# Fitting a nanobody to nuclear transport factor 2

This site on nuclear transport factor 2 from Harpellales posed a problem of mixed chemistry. Aromatic and aliphatic side chains lay among charged and polar ones, and covering such a surface means displacing water from both kinds. All structures and outcomes described here were computed predictions, and none was measured.

Target sequence: MATSMEQVSKEFTAFYYNTFDANRADLRPLYRAGSMLTFEGQQFMGLDSIMEKLQGLSFQKVAHQISTCEFQPSNPQMSSIIILVTGFLLIDNEQHPHQFSQVFQLSMDNGSWFVQNDIFRFIFA

Starting nanobody: QVQLQESGGGLVQPGGSLRLSCAASGSISSTYIMGWYRQAPGKQREPVAISFVLGLKIYAEPVKGRFTISRDNAQNKVYLQMNSLKPEDTAVYYCWLLQIGQPDGSWGQGTQVTVSS

Predicted structure:
């Protein structure tokens, strides 16, 4: 159980950040009508609203560098996973990377995992 | 250093089926993600289906229920079974592979799928 969730968590985060950095429009299949994003305290509900926010970010060139990736079941039925990611984000031509934290809650839908909740925050010193 | 070879594309009538295959070779780690993207004429390349090692699958909304991704981990192959094909499925289909821990994925050369009456 924990080993399976660990591998799902690592595979998901690898896919998510590779896709975000390459072309974040390609993240669309991860979200559903019931998904929610909180980005720096602003909330977006549903696939279209979330994608509009992500694609509307003024980042032209980004690179995520993952420092930690921790996971656990988010309910006793083991049907969802909560993942905490910390790391650094290089944006455009900026010389100093930005620290960030991001929480995903993955839920299962007919054998497919999707992002039920997504919380992103820059970490300021 | 990963090479991807697609096969199985072709011309099919609406409502028909095709099965795409992709074989990965070269310096492949033990843990990787494989999948399919497509690019229709005049459009941007988009994800179609992604398969993780443990059977997690991600499908684009337009293909759910019609396409099925599967993989053969022993042979480093991924398949895309495409049923109930529509003219809007016409595109070049690209195999994609991401090795866990690597910053960039690898792409195949693509295989043409044309759905036309």
């Amino acid at each position: 159980m924990a080993t399976s969730m660990e591998q799902v968590s690592k595979e998901f985060t690898a896919f998510y950040y590779n896709t975000f950095d390459a072309n974040r429009a390609d993240l669309r299949p991860l979200y559903r009508a019931g998904s929610m994003l909180t980005f720096e305290g602003q909330q977006f509900m549903g696939l279209d609203s979330i994608m509009e926010k992500l694609q509307g970010l003024s980042f032209q060139k980004v690179a995520h560098q993952i420092s930690t990736c921790e996971f656990q079941p988010s309910n006793p039925q083991m049907s969802s996973i909560i993942i905490l990611v910390t790391g650094f984000l290089l944006i455009d031509n900026e010389q100093h990377p930005h620290q960030f934290s991001q929480v995903f809650q993955l839920s299962m839908d007919n054998g497919s995992w999707f992002v039920q909740n997504d919380i992103f925050r820059f970490i300021f010193a | 250093q990963v090479q991807l070879q697609e096969s199985g594309g072709g011309l099919v009538q609406p409502g028909g089926s095709l099965r795409l295959s992709c074989a990965a070779s070269g310096s492949i780690s033990s843990t990787y993600i494989m999948g399919w993207y497509r690019q229709a004429p005049g459009k941007q390349r988009e994800p179609v289906a992604i398969s993780f090692v443990l059977g997690l699958k991600i499908y684009a909304e337009p293909v759910k229920g019609r396409f099925t991704i599967s993989r053969d981990n022993a042979q480093n192959k991924v398949y895309l079974q495409m049923n109930s094909l529509k003219p809007e499925d016409t595109a070049v289909y690209y195999c994609w592979l991401l090795q866990i821990g690597q910053p960039d994925g690898s792409w195949g050369q693509g295989t043409q799928v044309t759905v036309s009456s």

Numbering is sequential along each chain, not by an antibody scheme. Labels such as F15 always denote target residues, while binder residues are given by position.

## Step 1: Positions 50 and 58

Two CDR2 mutations came together: I to W at position 50, which had touched F15, and I to Y at position 58, which had touched F15, P29 and L30. Predicted binding went down against the starting design. No reliable pose emerged, so crowding by the larger rings was only a possible explanation.

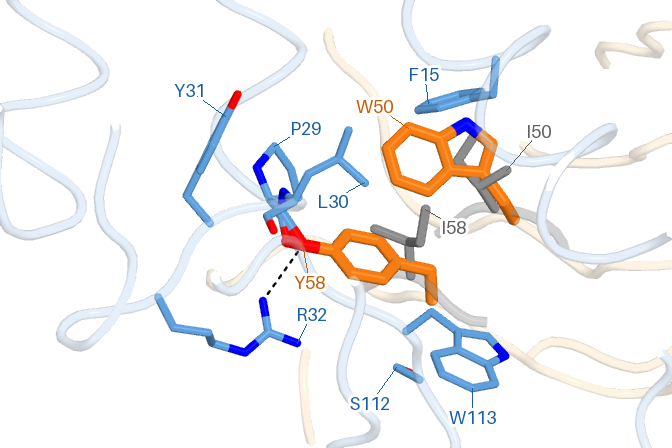
I to W at position 50 and I to Y at position 58 near F15, P29 and L30, with old side chains gray, new ones orange and target residues blue. Each close-up shows one of several predicted models, with close polar atoms joined by dashes; the text goes by what most predictions agree on, which may be fewer bonds.

## Step 2: Position 56

L to F at position 56 changed a CDR2 residue resting on V8 and W113. It made the nanobody bind better in the prediction and was carried forward. The ring kept both contacts and added S112, probably covering this largely nonpolar patch more fully.

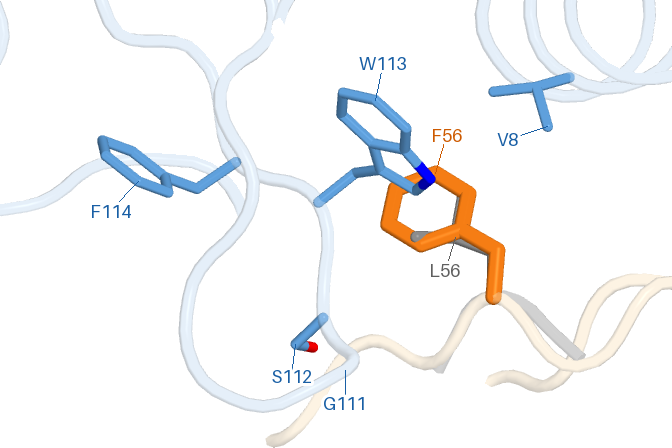
L to F at position 56, beside V8, S112 and W113.

## Step 3: Position 100

I to V at position 100 shortened a CDR3 side chain lying against E11. Predicted binding showed no clear movement, and isoleucine stayed. Valine touched E11 and A14, apparently serving about as well with one less carbon.

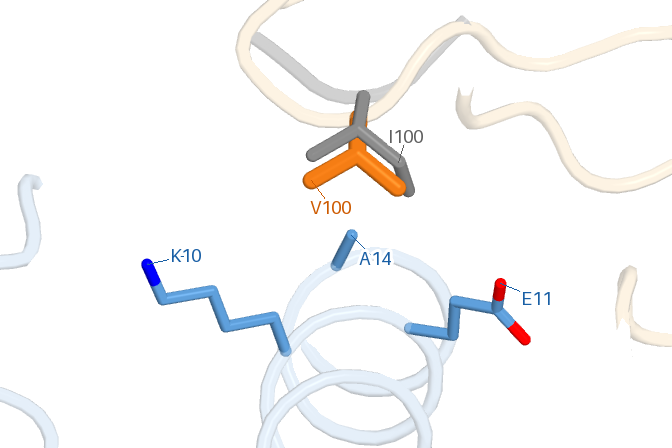
I to V at position 100, beside K10, E11 and A14.

## Step 4: Position 52

F to Y at position 52 added a hydroxyl to a CDR2 ring contacting E11, F12 and F15. Modelled binding fell far below the running best. The complex could not be placed with confidence; the hydroxyl may have lacked room or a hydrogen-bond partner.

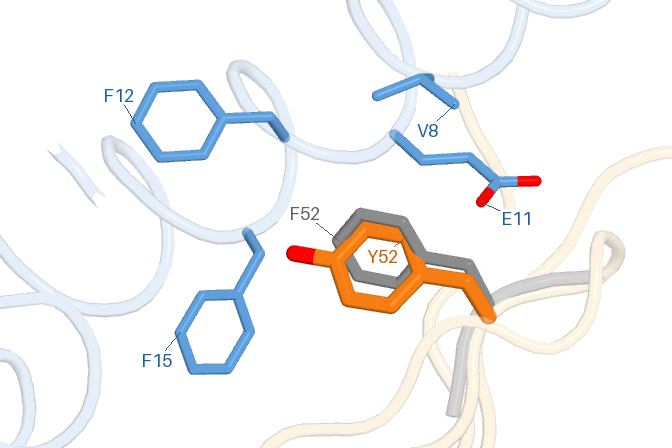
F to Y at position 52, among V8, E11, F12 and F15.

## Step 5: Position 57

K to L at position 57 removed a charge from CDR2, where lysine had made a backbone hydrogen bond to S112. The mutation improved predicted binding and joined the running best. Leucine's backbone bonded to that of W113, suggesting that the loop had settled more favorably along the target strand.

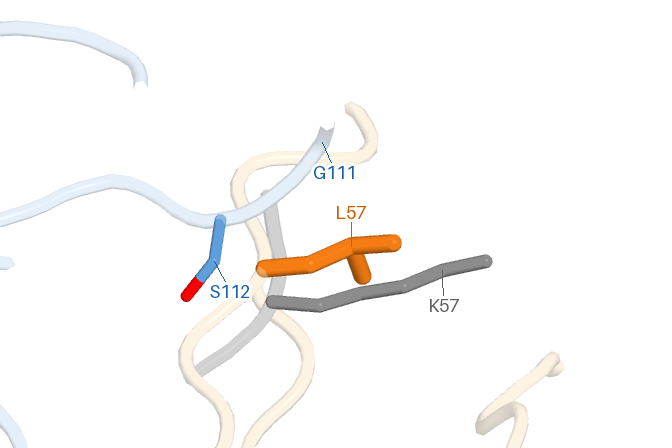
K to L at position 57, near G111 and S112.

## Step 6: Positions 50 and 59

In CDR2, I to V at position 50 accompanied Y to N at position 59. Isoleucine had touched F15, and tyrosine had made a backbone hydrogen bond to S112. The direction of predicted binding was downward. Valine retained F15, but asparagine only grazed P29 and S112; position 52 lost F15, while position 56 gained M108. Either mutation could have loosened the fit.

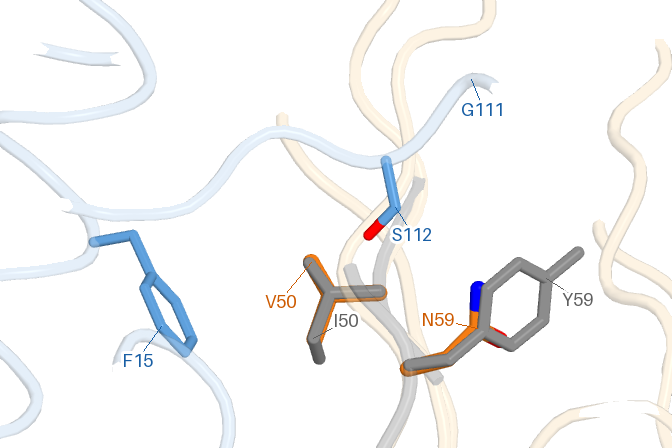
I to V at position 50 and Y to N at position 59, with F15, G111 and S112.

## Step 7: Positions 33 and 104

I to F at position 33 in CDR1 was paired with D to Q at position 104 in CDR3. Isoleucine had leaned on E11 and F15, whereas aspartate had scarcely reached N18. Computed binding dropped sharply against the running best, without a dependable pose. Crowding at position 33 was plausible, but neither mutation was tested alone.

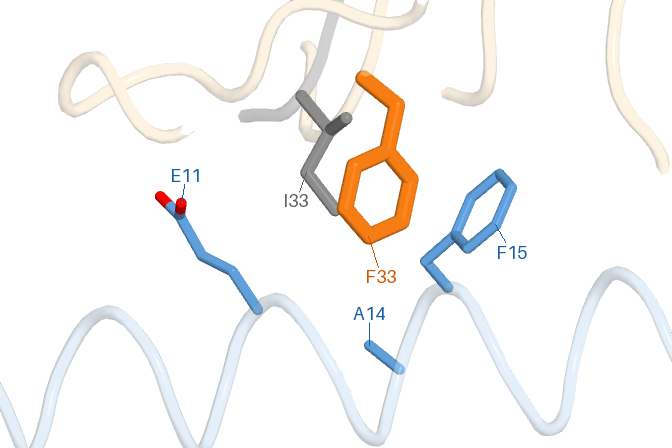
I to F at position 33, near E11, A14 and F15.

## Step 8: Position 52

F to L at position 52 replaced the ring that met E11, F12 and F15. This made the nanobody a weaker predicted binder. Leucine held E11 and F12 but missed F15, suggesting that reach and shape mattered alongside hydrophobicity.

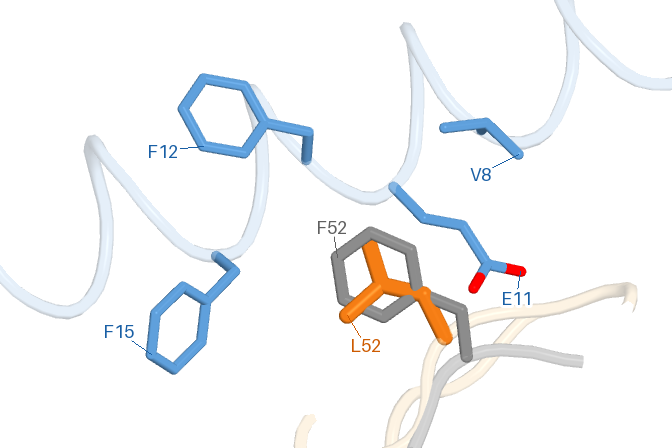
F to L at position 52, with E11, F12 and F15.

## Step 9: Position 56

F to Y at position 56 put a hydroxyl on the ring then touching V8, L106 and W113. Predicted binding moved steeply downward. Tyrosine hydrogen-bonded to S4 and contacted V8, M108 and W113, but position 52 lost F15 and position 57 lost its backbone bond to W113. Accommodating the hydroxyl seemed to displace CDR2, costing more than the new bond returned.

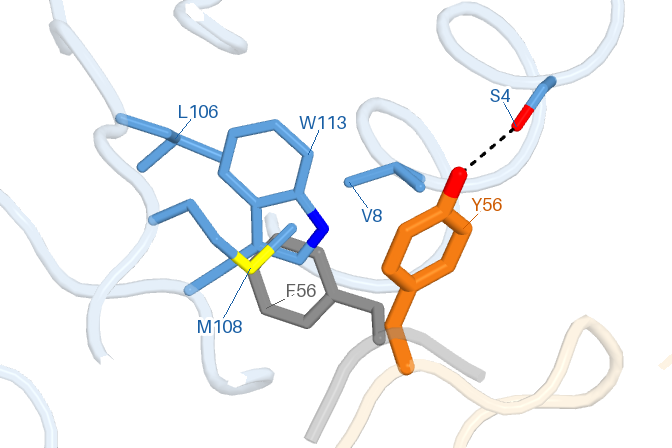
F to Y at position 56, among S4, V8, L106, M108 and W113.

## Step 10: Position 50

I to D at position 50 introduced an acid where isoleucine had rested on F15. Expected binding was far down on the running best. No trustworthy pose resulted, but stripping water from a carboxylate beside a nonpolar ring was a likely penalty.

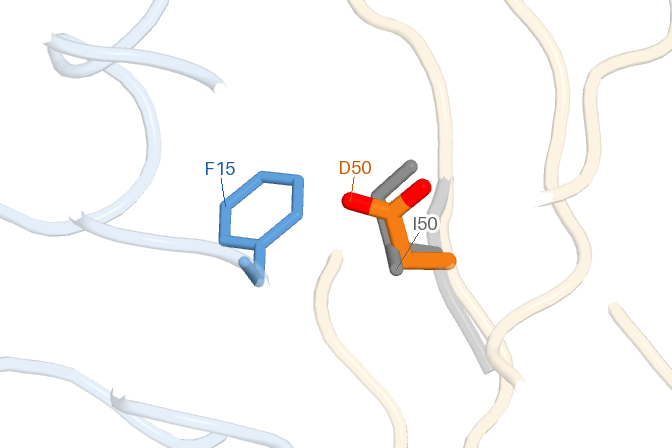
I to D at position 50 beside F15, with the variant laid onto the earlier design's pose.

## Step 11: Position 100

I to P at position 100 placed a cyclic residue at the CDR3 contact with E11. The model had it binding much worse and gave no firm pose. Proline restricts the backbone and lacks an amide hydrogen, so it may have distorted this loop.

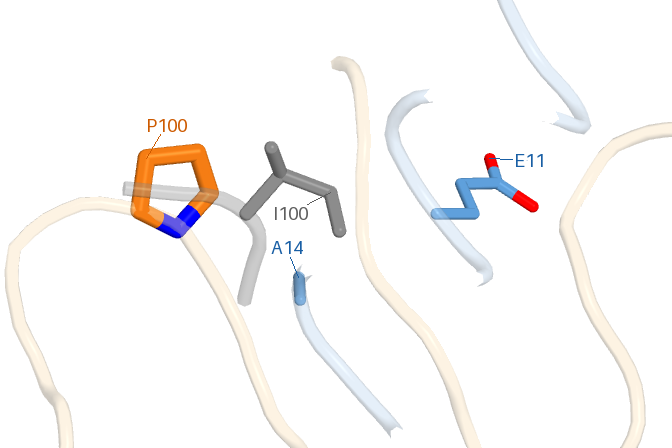
I to P at position 100, near E11 and A14.

## Step 12: Position 100

I to N at position 100 exchanged the hydrocarbon against E11 for a polar amide. Predicted binding turned sharply downward. Asparagine made no consistent target contact. Given the tolerance for valine, this position probably favored nonpolar packing against the carbon stem of E11.

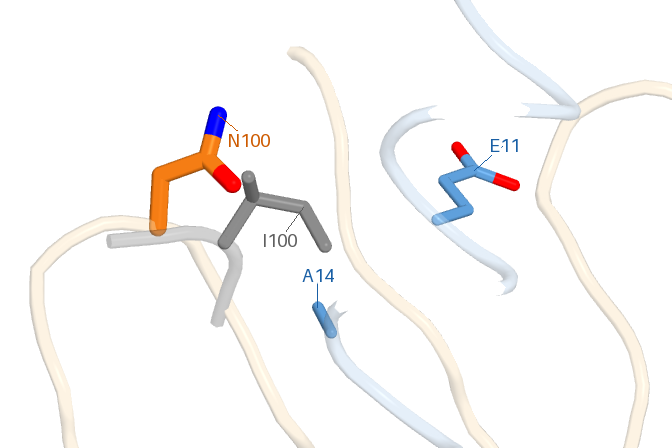
I to N at position 100, near E11 and A14.

## Step 13: Position 58

I to Y at position 58, this time alone, enlarged the residue touching F15, P29 and L30. Modelled binding sank far beneath the running best. Tyrosine kept those partners and hydrogen-bonded to the D26 backbone; framework position 44 bonded to N23, and position 56 gained F12 and L30. However, positions 47, 52 and 53 lost packing on P29, F12 and E11 respectively. The bulky ring likely disturbed the surrounding fit.

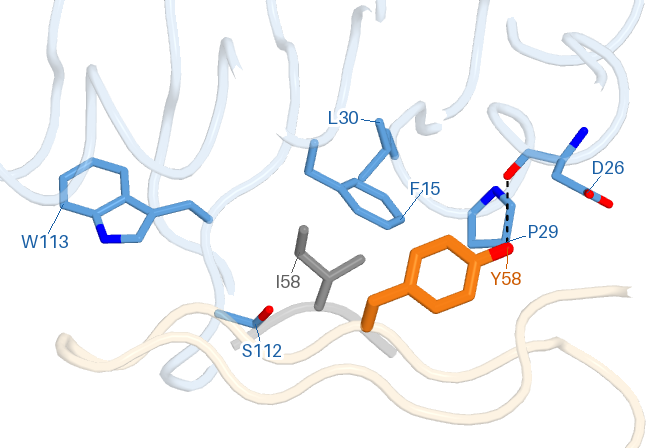
I to Y at position 58, with F15, D26, P29 and L30.

## Step 14: Position 98

L to F at position 98 altered a CDR3 residue set against A14 and N18. It made predicted binding worse. Phenylalanine retained both partners and position 100 gained A14, so the contacts did not explain the decline.

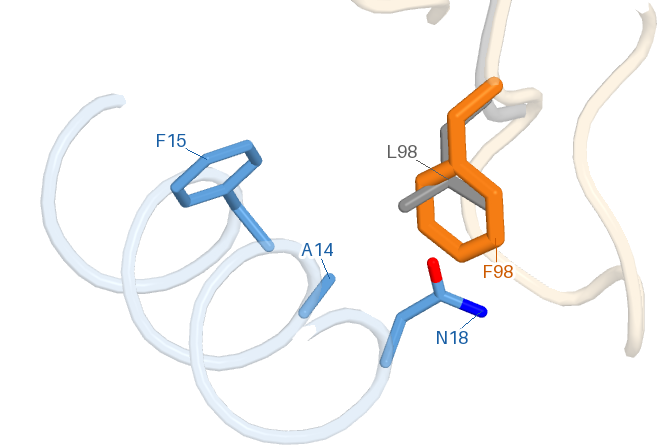
L to F at position 98, beside A14, F15 and N18.

## Step 15: Position 58

I to T at position 58 put a smaller, polar residue at the contact with F15, P29 and L30. The computed shift in binding was large and downward. Threonine kept only P29, and position 52 lost F15. Position 57 switched its backbone bond from W113 to G111, while position 56 gained M108. Poorer coverage of the hydrophobic patch was the likely cost.

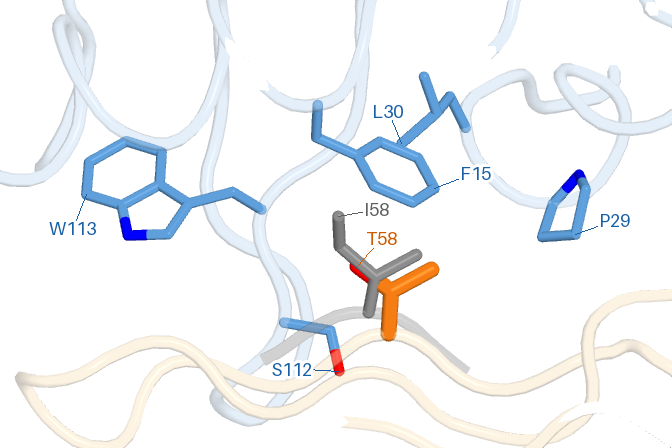
I to T at position 58, with F15, P29 and L30.

## Step 16: Positions 53 and 58

V to L at position 53 came with I to P at position 58, both in CDR2. Valine had touched E11 and made a backbone hydrogen bond to it; isoleucine had contacted F15, P29 and L30. Predicted binding rose far above the running best, and both mutations were kept.

Leucine preserved the E11 bond and packed against Q7. Proline met P29, L30, W113 and F114. Position 56 gained a backbone bond to G111 and packing on G111 and S112, while positions 47, 52 and 54 lost P29, F15 and Q7 respectively. CDR2 appeared to have reseated along the target strand, perhaps helped by proline's rigidity, though neither mutation could be credited alone.

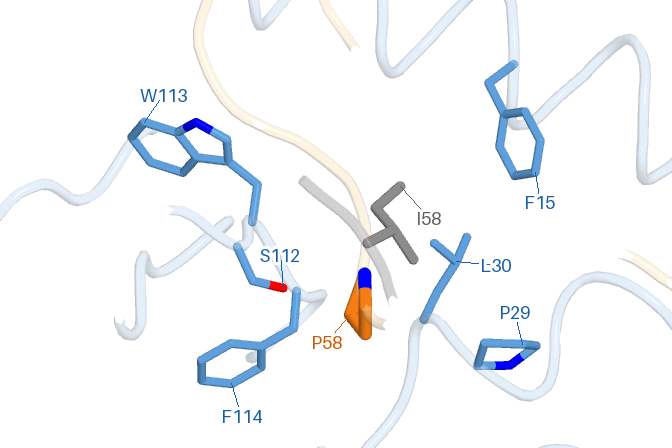
I to P at position 58, among P29, L30, W113 and F114.

## Step 17: Position 57

L to E at position 57 put a charge where leucine now lay against F15 and L30. This made the nanobody bind much worse in the prediction, so leucine stayed. No convincing pose was found; burying glutamate against those nonpolar residues was probably costly.

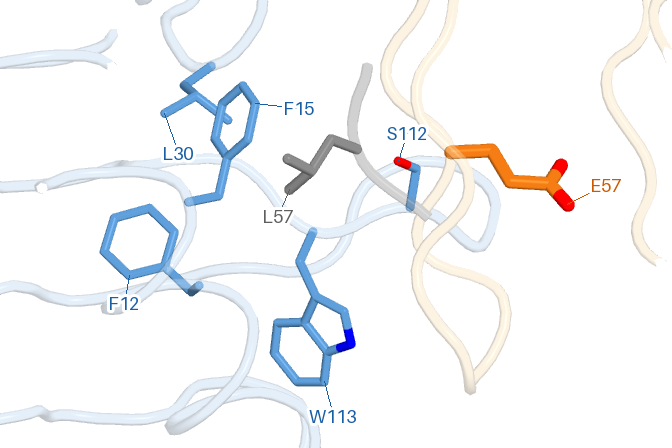
L to E at position 57, near F12, F15 and L30.

## The final design and what the predictions favored

The best design came from step 16 and was predicted to bind far better than the start, with a confidently modelled interface. It carried V to L at position 53, L to F at position 56, K to L at position 57 and I to P at position 58.

Final nanobody: QVQLQESGGGLVQPGGSLRLSCAASGSISSTYIMGWYRQAPGKQREPVAISFLLGFLPYAEPVKGRFTISRDNAQNKVYLQMNSLKPEDTAVYYCWLLQIGQPDGSWGQGTQVTVSS

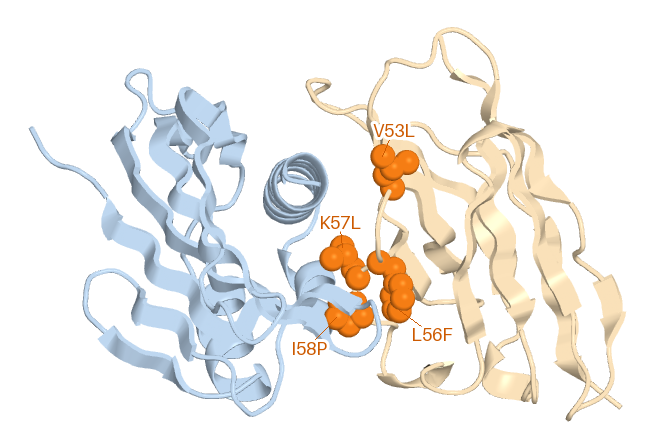
The whole final complex, with the target pale blue, the binder pale orange and side chains differing from the start as orange spheres.

The predictions favored a largely hydrophobic CDR2 secured by backbone hydrogen bonds, finally running from position 53 to E11 and from position 56 to G111 and W113. Phenylalanine beat both leucine and tyrosine at positions 52 and 56. Isoleucine at position 50 and leucine at position 57 suited the surface around F15, and proline at position 58 was favored together with leucine at position 53.

Outside CDR2, isoleucine at position 33 and the untested tryptophan at position 96 also covered F15, while proline at position 103 made a backbone bond to N18. Position 98 preferred leucine to phenylalanine, and position 100 accepted isoleucine or valine.

The predictions disfavored acids facing F15, tyrosine at positions 52, 56 and 58, threonine at position 58, and proline or asparagine at position 100. An added hydrogen bond did not appear to pay when it came from a tyrosine that disturbed neighboring contacts.